# Designing a minibinder for NrdI

The target is the class Ib ribonucleoside-diphosphate reductase assembly flavoprotein NrdI, from Lactobacillales.

Target sequence: MNLLYISISGNVRSFAKRIQQLSESKHQENPSFPIIQGKEIHDNSSVVQETEPYVVVVPTYLEGGNGIDSGDQEILTESLGDYLDDQTDRTLCLGIIGSGNKNFAHQYCLTAKQYAKRFNLPFLADFELRGNAKEIETIYLMIADLWQETHKIN

Starting binder sequence: MDYYKYELEFDKQFSQVPDATDEERDEFLKEFREPFKEVSKLEGEEFEKAWKKFSKRMKKYLDKLNQ

The two are predicted to dock like this:
Amino acid sequence: MNLLYISISGNVRSFAKRIQQLSESKHQENPSFPIIQGKEIHDNSSVVQETEPYVVVVPTYLEGGNGIDSGDQEILTESLGDYLDDQTDRTLCLGIIGSGNKNFAHQYCLTAKQYAKRFNLPFLADFELRGNAKEIETIYLMIADLWQETHKIN
Amino acid sequence: MDYYKYELEFDKQFSQVPDATDEERDEFLKEFREPFKEVSKLEGEEFEKAWKKFSKRMKKYLDKLNQ
Repeated sequence: MNLLYISISGNVRSFAKRIQQLSESKHQENPSFPIIQGKEIHDNSSVVQETEPYVVVVPTYLEGGNGIDSGDQEILTESLGDYLDDQTDRTLCLGIIGSGNKNFAHQYCLTAKQYAKRFNLPFLADFELRGNAKEIETIYLMIADLWQETHKIN
Repeated sequence: MDYYKYELEFDKQFSQVPDATDEERDEFLKEFREPFKEVSKLEGEEFEKAWKKFSKRMKKYLDKLNQ
């Protein structure tokens, strides 16, 4: 399965590499666990129709606000939203994962929550910076459960 | 107004320590969460002055992790 992401500071890219490595280890132990393949989306990415289940990771950067309770317009990450908007079959997307900074109160992970609402998808999980091993394992196991339900492997 | 630039600076400074352990990430967040909140309460020139000091403090902290 794929993990589609956009990375502005490099932290989301690091998260994507670590969860892919964990997935390879989990699959080696038990082939019923899916391998996660990171797919970075950037401004010059061509839109490709996804043919396998995927999740989305998006960080939050907002234009024109104080970073706490005003200004909710997405900036820097629009290419990922456009990529999703051009998908013919969005039912392959299992949900949205947010990256953010908890100091931003109700704006924490707001872009991911906006994506979830915009595309009628679940907001699955969140993390700060590049995550830690506990967070990455928790998120992986949640994704794996969703993936198995989609494939009826049990 | 363009507070996302300061948020991005915060994120990018940590990215300069690619070998930081999970414990070091956790300690960085713990060390700077309250100072970040205090700077975020300021406005205008007071904010910019305080942010400059805060940013230098973060850089010093992160430089020690790269030793």

All structures and binding changes here are computed, not measured, and each outcome reflects how a model scores that variant's predicted interface.

## The two binder helices

The first variant puts lysine in place of the binder's Glu7, glutamate in place of Phe14 and tyrosine in place of Asp22. Glu7 packs on target Tyr61 and Phe104, Phe14 on target Leu129 and Arg130, and Asp22 forms a salt bridge with target Arg18. Predicted affinity falls sharply. The model cannot place the binder reliably, so blame cannot be assigned.

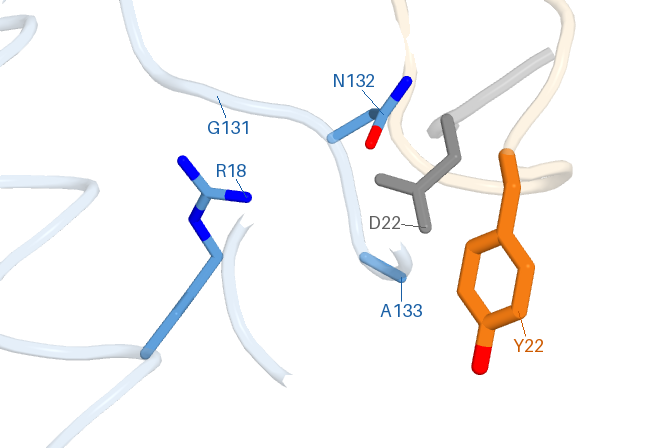
Tyrosine in place of Asp22 near target Arg18, Asn132 and Ala133, with the old side chain gray, the new one orange and target residues blue. Only one of the repeated predictions is pictured each time, with dashes for its possible hydrogen bonds; the description keeps to bonds found in a majority of the models.

Next comes methionine in place of Arg25, which hydrogen-bonds to the backbone of target Glu128 and pairs with target Glu135. Predicted affinity rises, and this becomes the current lead. Met25 only grazes target Arg130, while binder Glu7, Phe10 and Asp11 gain packing. Removing arginine may let the first helix settle better, despite lost polar contacts.

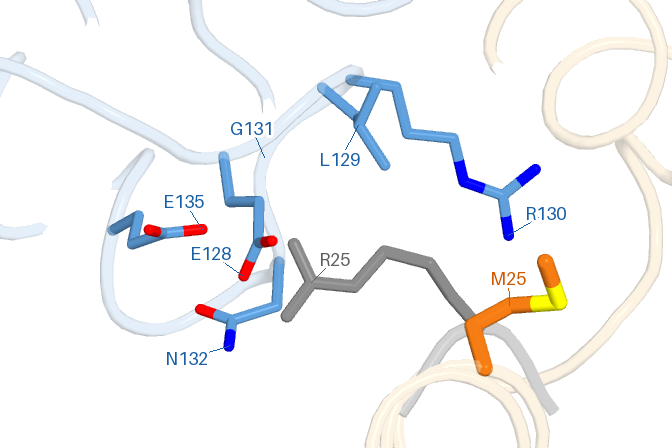
Methionine in place of Arg25, with target Glu128 through Asn132 and Glu135.

Leucine in place of Tyr3 is paired with asparagine in place of Glu7. Tyr3 brushes target Phe104, and Glu7 now lies against target Tyr61, Asn101 and Phe104. The calculation strongly disfavors the pair. Leu3 packs on Phe104 and Asn7 bonds to the target's Thr60 backbone, but Asn7 misses Asn101, perhaps because it is shorter.

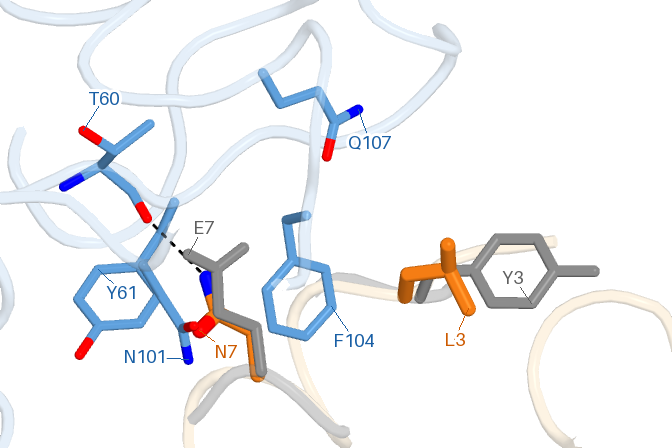
Asparagine in place of Glu7 and leucine in place of Tyr3, near target Thr60, Tyr61, Asn101 and Phe104.

Another variant has tryptophan in place of Tyr4, arginine in place of Phe10 and glutamate in place of Asp26. On the target, Tyr4 contacts Glu63, Ile75 and Leu76, Phe10 contacts Asn101 and Asn103, and Asp26 skims Asn132. Predicted affinity is essentially unchanged, so the lead stays. Trp4 extends to target Tyr61 and Leu62, Arg10 loses Asn103, and Glu26 bonds to Asn132 but nears the like-charged target Glu135. Gains and losses may cancel.

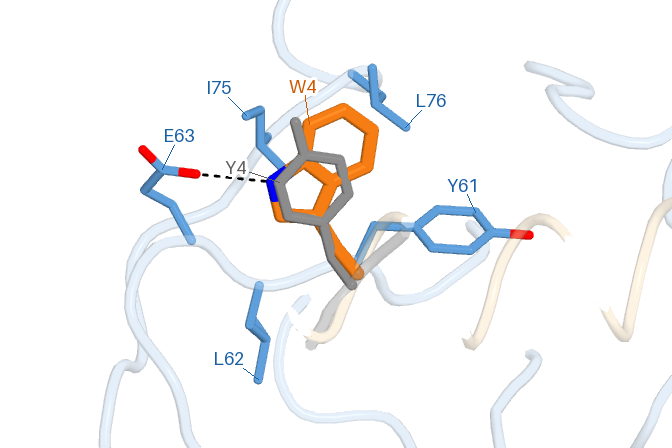
Tryptophan in place of Tyr4, beside target Tyr61, Leu62, Glu63, Ile75 and Leu76.

Phenylalanine in place of Glu7, the neighbor of target Tyr61, comes with asparagine in place of Arg33, which bonds to target Asn103 and Glu128. This is predicted to destabilize the complex severely. No dependable pose emerges; crowding at position 7 or the lost salt bridge could be responsible.

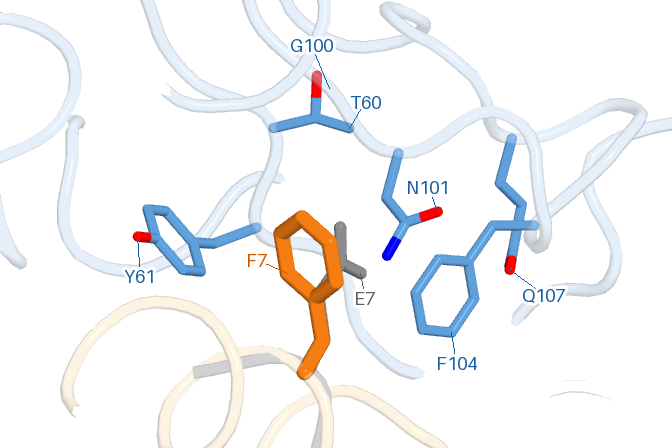
Phenylalanine in place of Glu7, near target Tyr61, Asn101 and Phe104.

## Around target Leu129 and Arg130

Leucine in place of Phe14 accompanies glutamine in place of Ala20. Phe14 rests on target Leu129 and Arg130, and Ala20 makes a backbone hydrogen bond with Arg130. By the score, the variant is far inferior. Leu14 packs only on Leu129 and Gln20 loses the bond, which suggests a looser hold on this target loop.

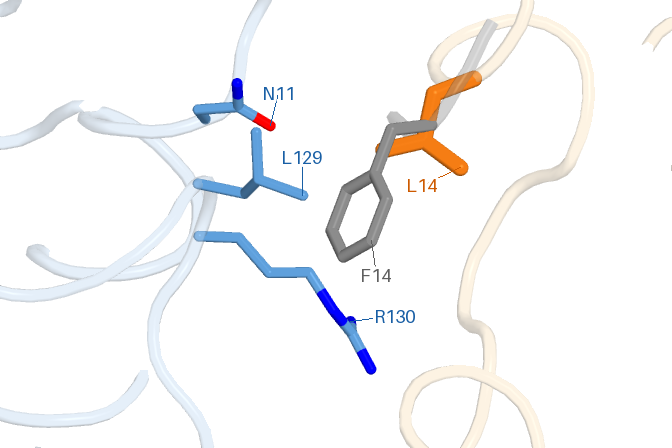
Leucine in place of Phe14, with target Asn11, Leu129 and Arg130.

The second helix receives leucine in place of Met25, alanine in place of Leu29 and histidine in place of Arg33. Met25 lightly touches target Arg130, Leu29 does the same at target Glu128 and Leu129, and Arg33 pairs with Glu128. Together the mutations are predicted to be very harmful. The pose is uncertain, though giving up Arg33's salt bridge is again a plausible cost.

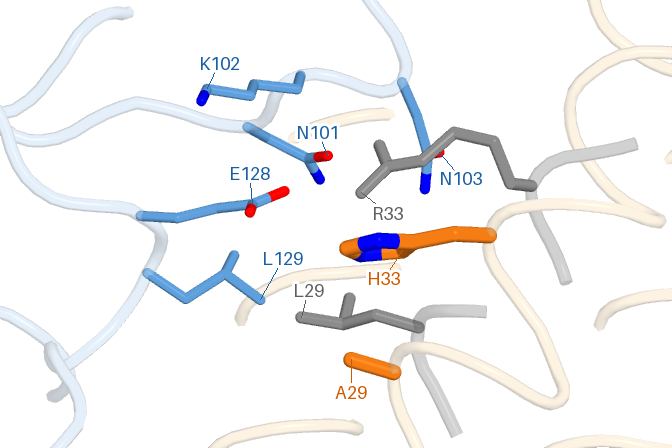
Histidine in place of Arg33 and alanine in place of Leu29, near target Asn103, Glu128 and Leu129.

## The middle of the first helix

Here the binder takes phenylalanine in place of Leu8, proline in place of Phe10 and tyrosine in place of Phe32. Leu8 sits on target Ile8, Ser9 and Tyr61, Phe10 on target Asn101 and Asn103, and Phe32 just reaches Asn103. Predicted affinity drops steeply. No reliable pose results, and proline is a suspect because it disrupts helical hydrogen bonding.

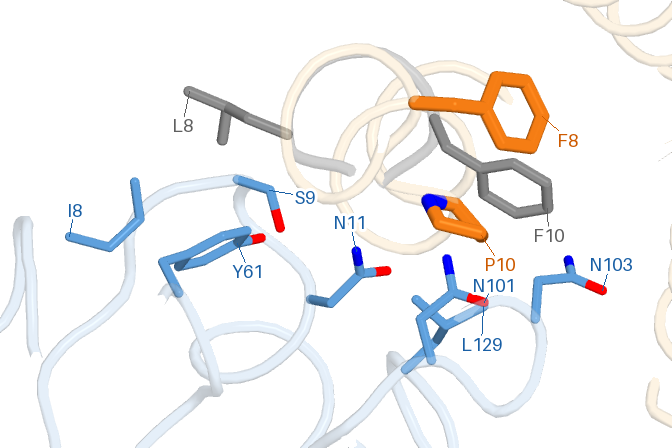
Phenylalanine in place of Leu8 and proline in place of Phe10, overlaid on the earlier design's pose near target Ile8, Tyr61 and Asn101.

Arginine in place of Phe10, the ring against target Asn101 and Asn103, now appears alone. It is heavily disfavored by the calculation. Arg10 keeps only Asn101, and binder Glu7 slips off target Tyr61, so the ring may help seat the helix. Trp4 or Glu26 presumably offset this cost in the earlier combination.

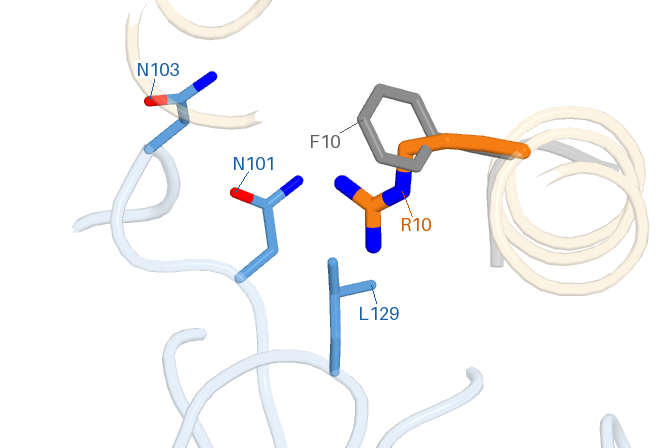
Arginine in place of Phe10, beside target Asn101, Asn103 and Leu129.

The next variant has alanine in place of Asp11, leucine in place of Val17 and tyrosine in place of Phe36. On the target, Asp11 hydrogen-bonds to Asn11, Tyr61 and Asn101, Val17 bonds through backbone to Arg130, and Phe36 covers Asn103 and Phe104. The predicted destabilization is large. Placement is uncertain, but alanine cannot supply aspartate's side-chain bonds.

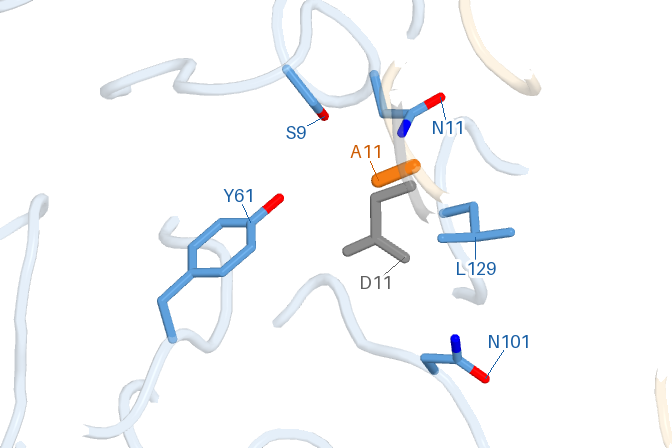
Alanine in place of Asp11, near target Asn11, Tyr61 and Asn101.

## The binder loop and target Arg130

Leucine in place of Phe14 returns, with leucine in place of Ala20; both original residues contact target Arg130. Predicted affinity falls. Leu14 and binder Pro18 make backbone bonds to Arg130, possibly softening the loss, but Leu20 hardly reaches it. Both Leu14 variants also enlarge position 20, so the two effects remain entangled.

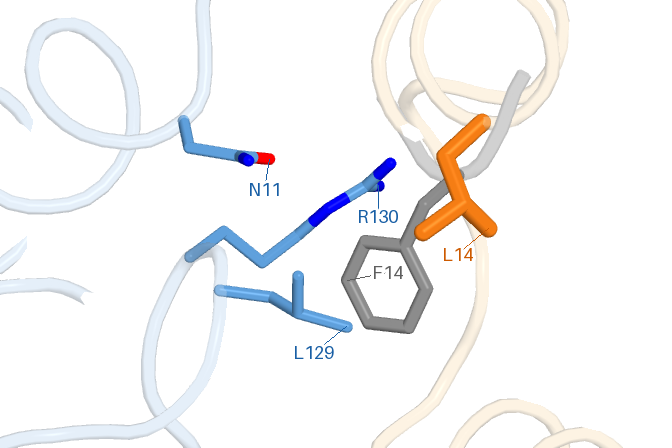
Leucine in place of Phe14, next to target Asn11, Leu129 and Arg130.

## Around target Tyr61 and Phe104

Lysine in place of Glu7, which packs on target Tyr61, Asn101 and Phe104, is tested by itself. It is predicted to be harmful. Like Asn7, Lys7 bonds to the target's Thr60 backbone but loses Asn101, so that bond alone seems insufficient.

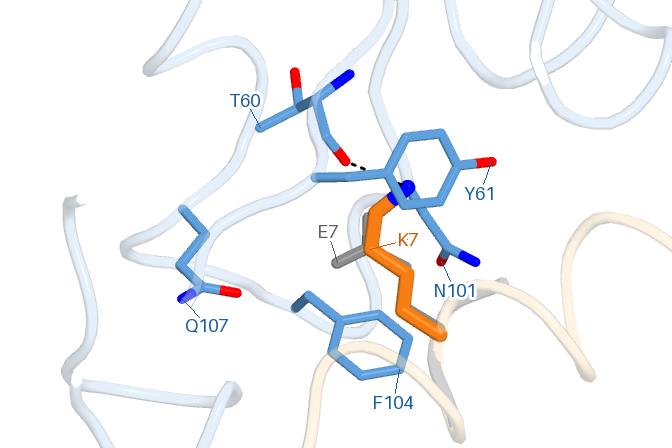
Lysine in place of Glu7, with target Thr60, Tyr61, Asn101 and Phe104.

Aspartate in place of Glu7 is combined with glutamine in place of Leu8, changing two residues that lean on target Tyr61. The score rates this far below the current lead. With no trustworthy pose, shorter reach at 7 and lost hydrophobic packing at 8 are only candidate explanations.

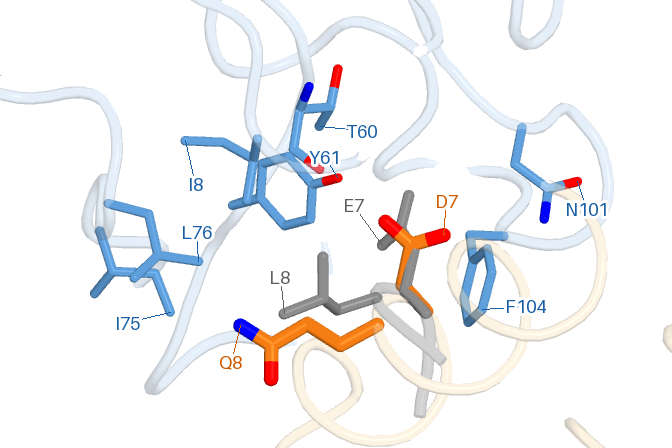
Aspartate in place of Glu7 and glutamine in place of Leu8, near target Ile8, Tyr61 and Phe104.

Tryptophan in place of Tyr4 now joins glutamine in place of Glu7 and tyrosine in place of Asp26. On the target, Tyr4 meets Glu63, Ile75 and Leu76, Glu7 meets Tyr61, Asn101 and Phe104, and Asp26 grazes Asn132. The calculation favors this variant, and all three mutations enter the lead. Trp4 adds target Leu62, while Tyr26 makes no lasting contact. Gln7 gains the backbone bond to target Thr60 and keeps Asn101, plausibly because it combines glutamate's length with a hydrogen-bond donor. No single mutation can be credited.

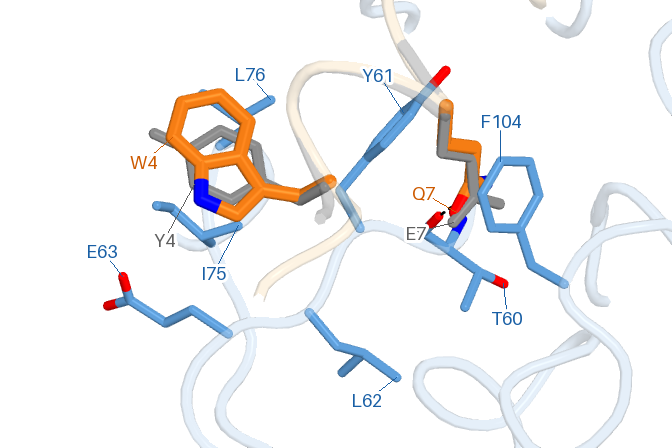
Tryptophan in place of Tyr4 and glutamine in place of Glu7, with target Thr60 through Glu63, Ile75, Leu76 and Phe104.

Tyrosine in place of Gln7 and asparagine in place of Asp11 alter two residues that contact target Tyr61 and Asn101. Predicted affinity plunges. The model finds no convincing arrangement; the ring may be too bulky, or position 11 may need its charge.

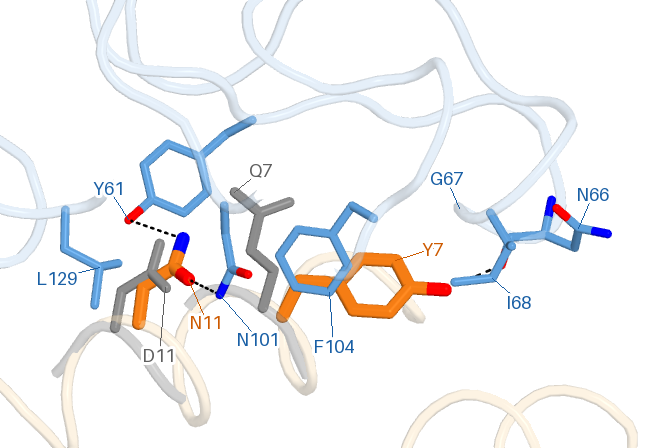
Asparagine in place of Asp11 and tyrosine in place of Gln7, near target Tyr61, Asn101 and Phe104.

Leucine in place of Asp11 comes with tryptophan in place of Asp22 and tyrosine in place of Met25. Asp11 bonds to target Tyr61 and Asn101, Asp22 pairs with target Arg18, and Met25 brushes target Arg130. The variant is predicted to destabilize the complex greatly. Its pose is unresolved, but losing both aspartates' polar interactions is a likely cost.

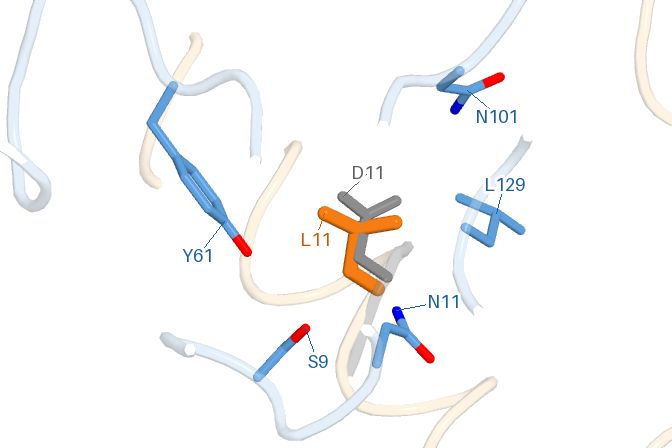
Leucine in place of Asp11, near target Asn11, Tyr61 and Asn101.

Tyrosine in place of Gln7, the partner of target Thr60, recurs with tryptophan in place of Lys12, which touches target Ser9. This is far inferior by the score. As with every aromatic tried at position 7, the binder has no reliable placement, suggesting limited room, although a second mutation is always present.

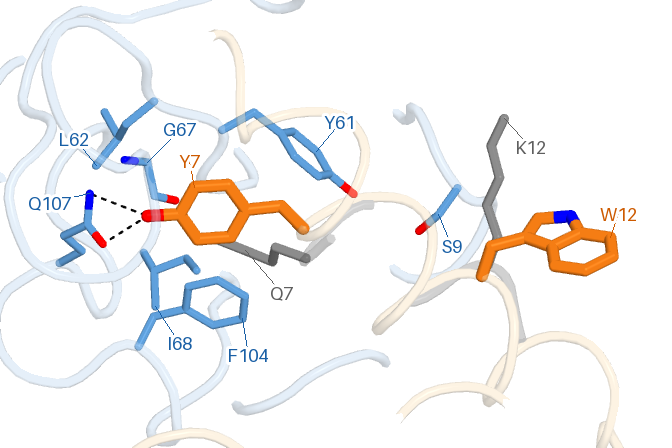
Tyrosine in place of Gln7 and tryptophan in place of Lys12, near target Ser9, Tyr61 and Phe104.

Leucine in place of Tyr3, which packs on target Phe104, is paired with glutamate in place of Lys30, which has no persistent target contact. The pair is predicted to be helpful and is carried forward. Leu3 still packs on Phe104 and Glu30 stays off the target, so contacts do not explain the gain. The result does cast suspicion on Asn7 in the earlier Leu3 variant.

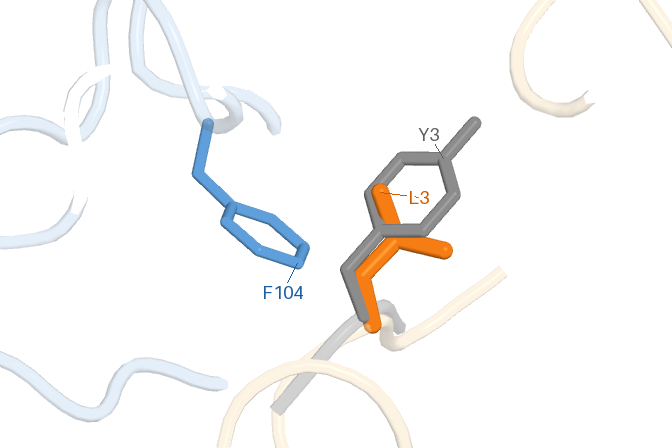
Leucine in place of Tyr3, beside target Phe104.

## The interface as a whole

That variant is the best overall, scoring far above the start with a confidently predicted interface. It carries Leu3, Trp4, Gln7, Met25, Tyr26 and Glu30.

Final binder sequence: MDLWKYQLEFDKQFSQVPDATDEEMYEFLEEFREPFKEVSKLEGEEFEKAWKKFSKRMKKYLDKLNQ

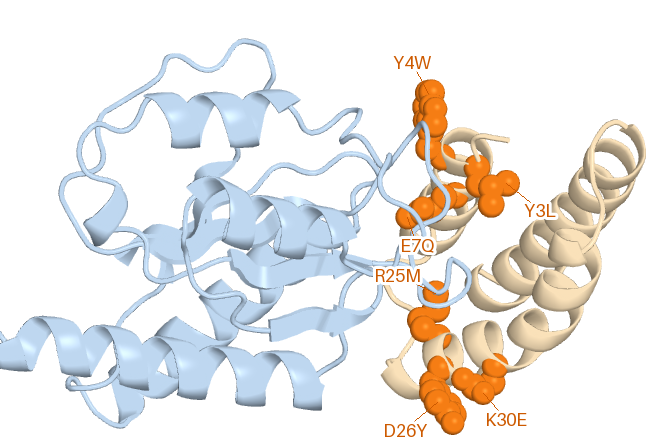
The final complex, with the target pale blue, the binder pale orange and side chains that differ from the start as orange spheres.

The predictions favor a first helix with hydrophobic residues flanking a polar center. Binder Leu3 meets target Phe104, a large aromatic at 4 covers target Leu62, Ile75 and Leu76, and Leu8 rests on target Tyr61. Glutamine at 7 reaches the target's Thr60 backbone and Asn101, while aspartate at 11 bonds to target Tyr61 and Asn101. Phenylalanines at 10, 14 and 36 pack on target Asn101, Leu129 and Phe104, respectively.

Beyond that helix, the favored design keeps backbone bonds from Val17 and Ala20 to target Arg130, and salt bridges from Asp22 to target Arg18 and Arg33 to target Glu128. Methionine is preferred over arginine at 25.

Single mutations argue against lysine at 7 and arginine at 10. Less directly, the combined mutations warn against short or aromatic side chains at 7, proline within the first helix, larger residues at 20, and replacing Leu8, Asp11, Phe14, Asp22 or Arg33.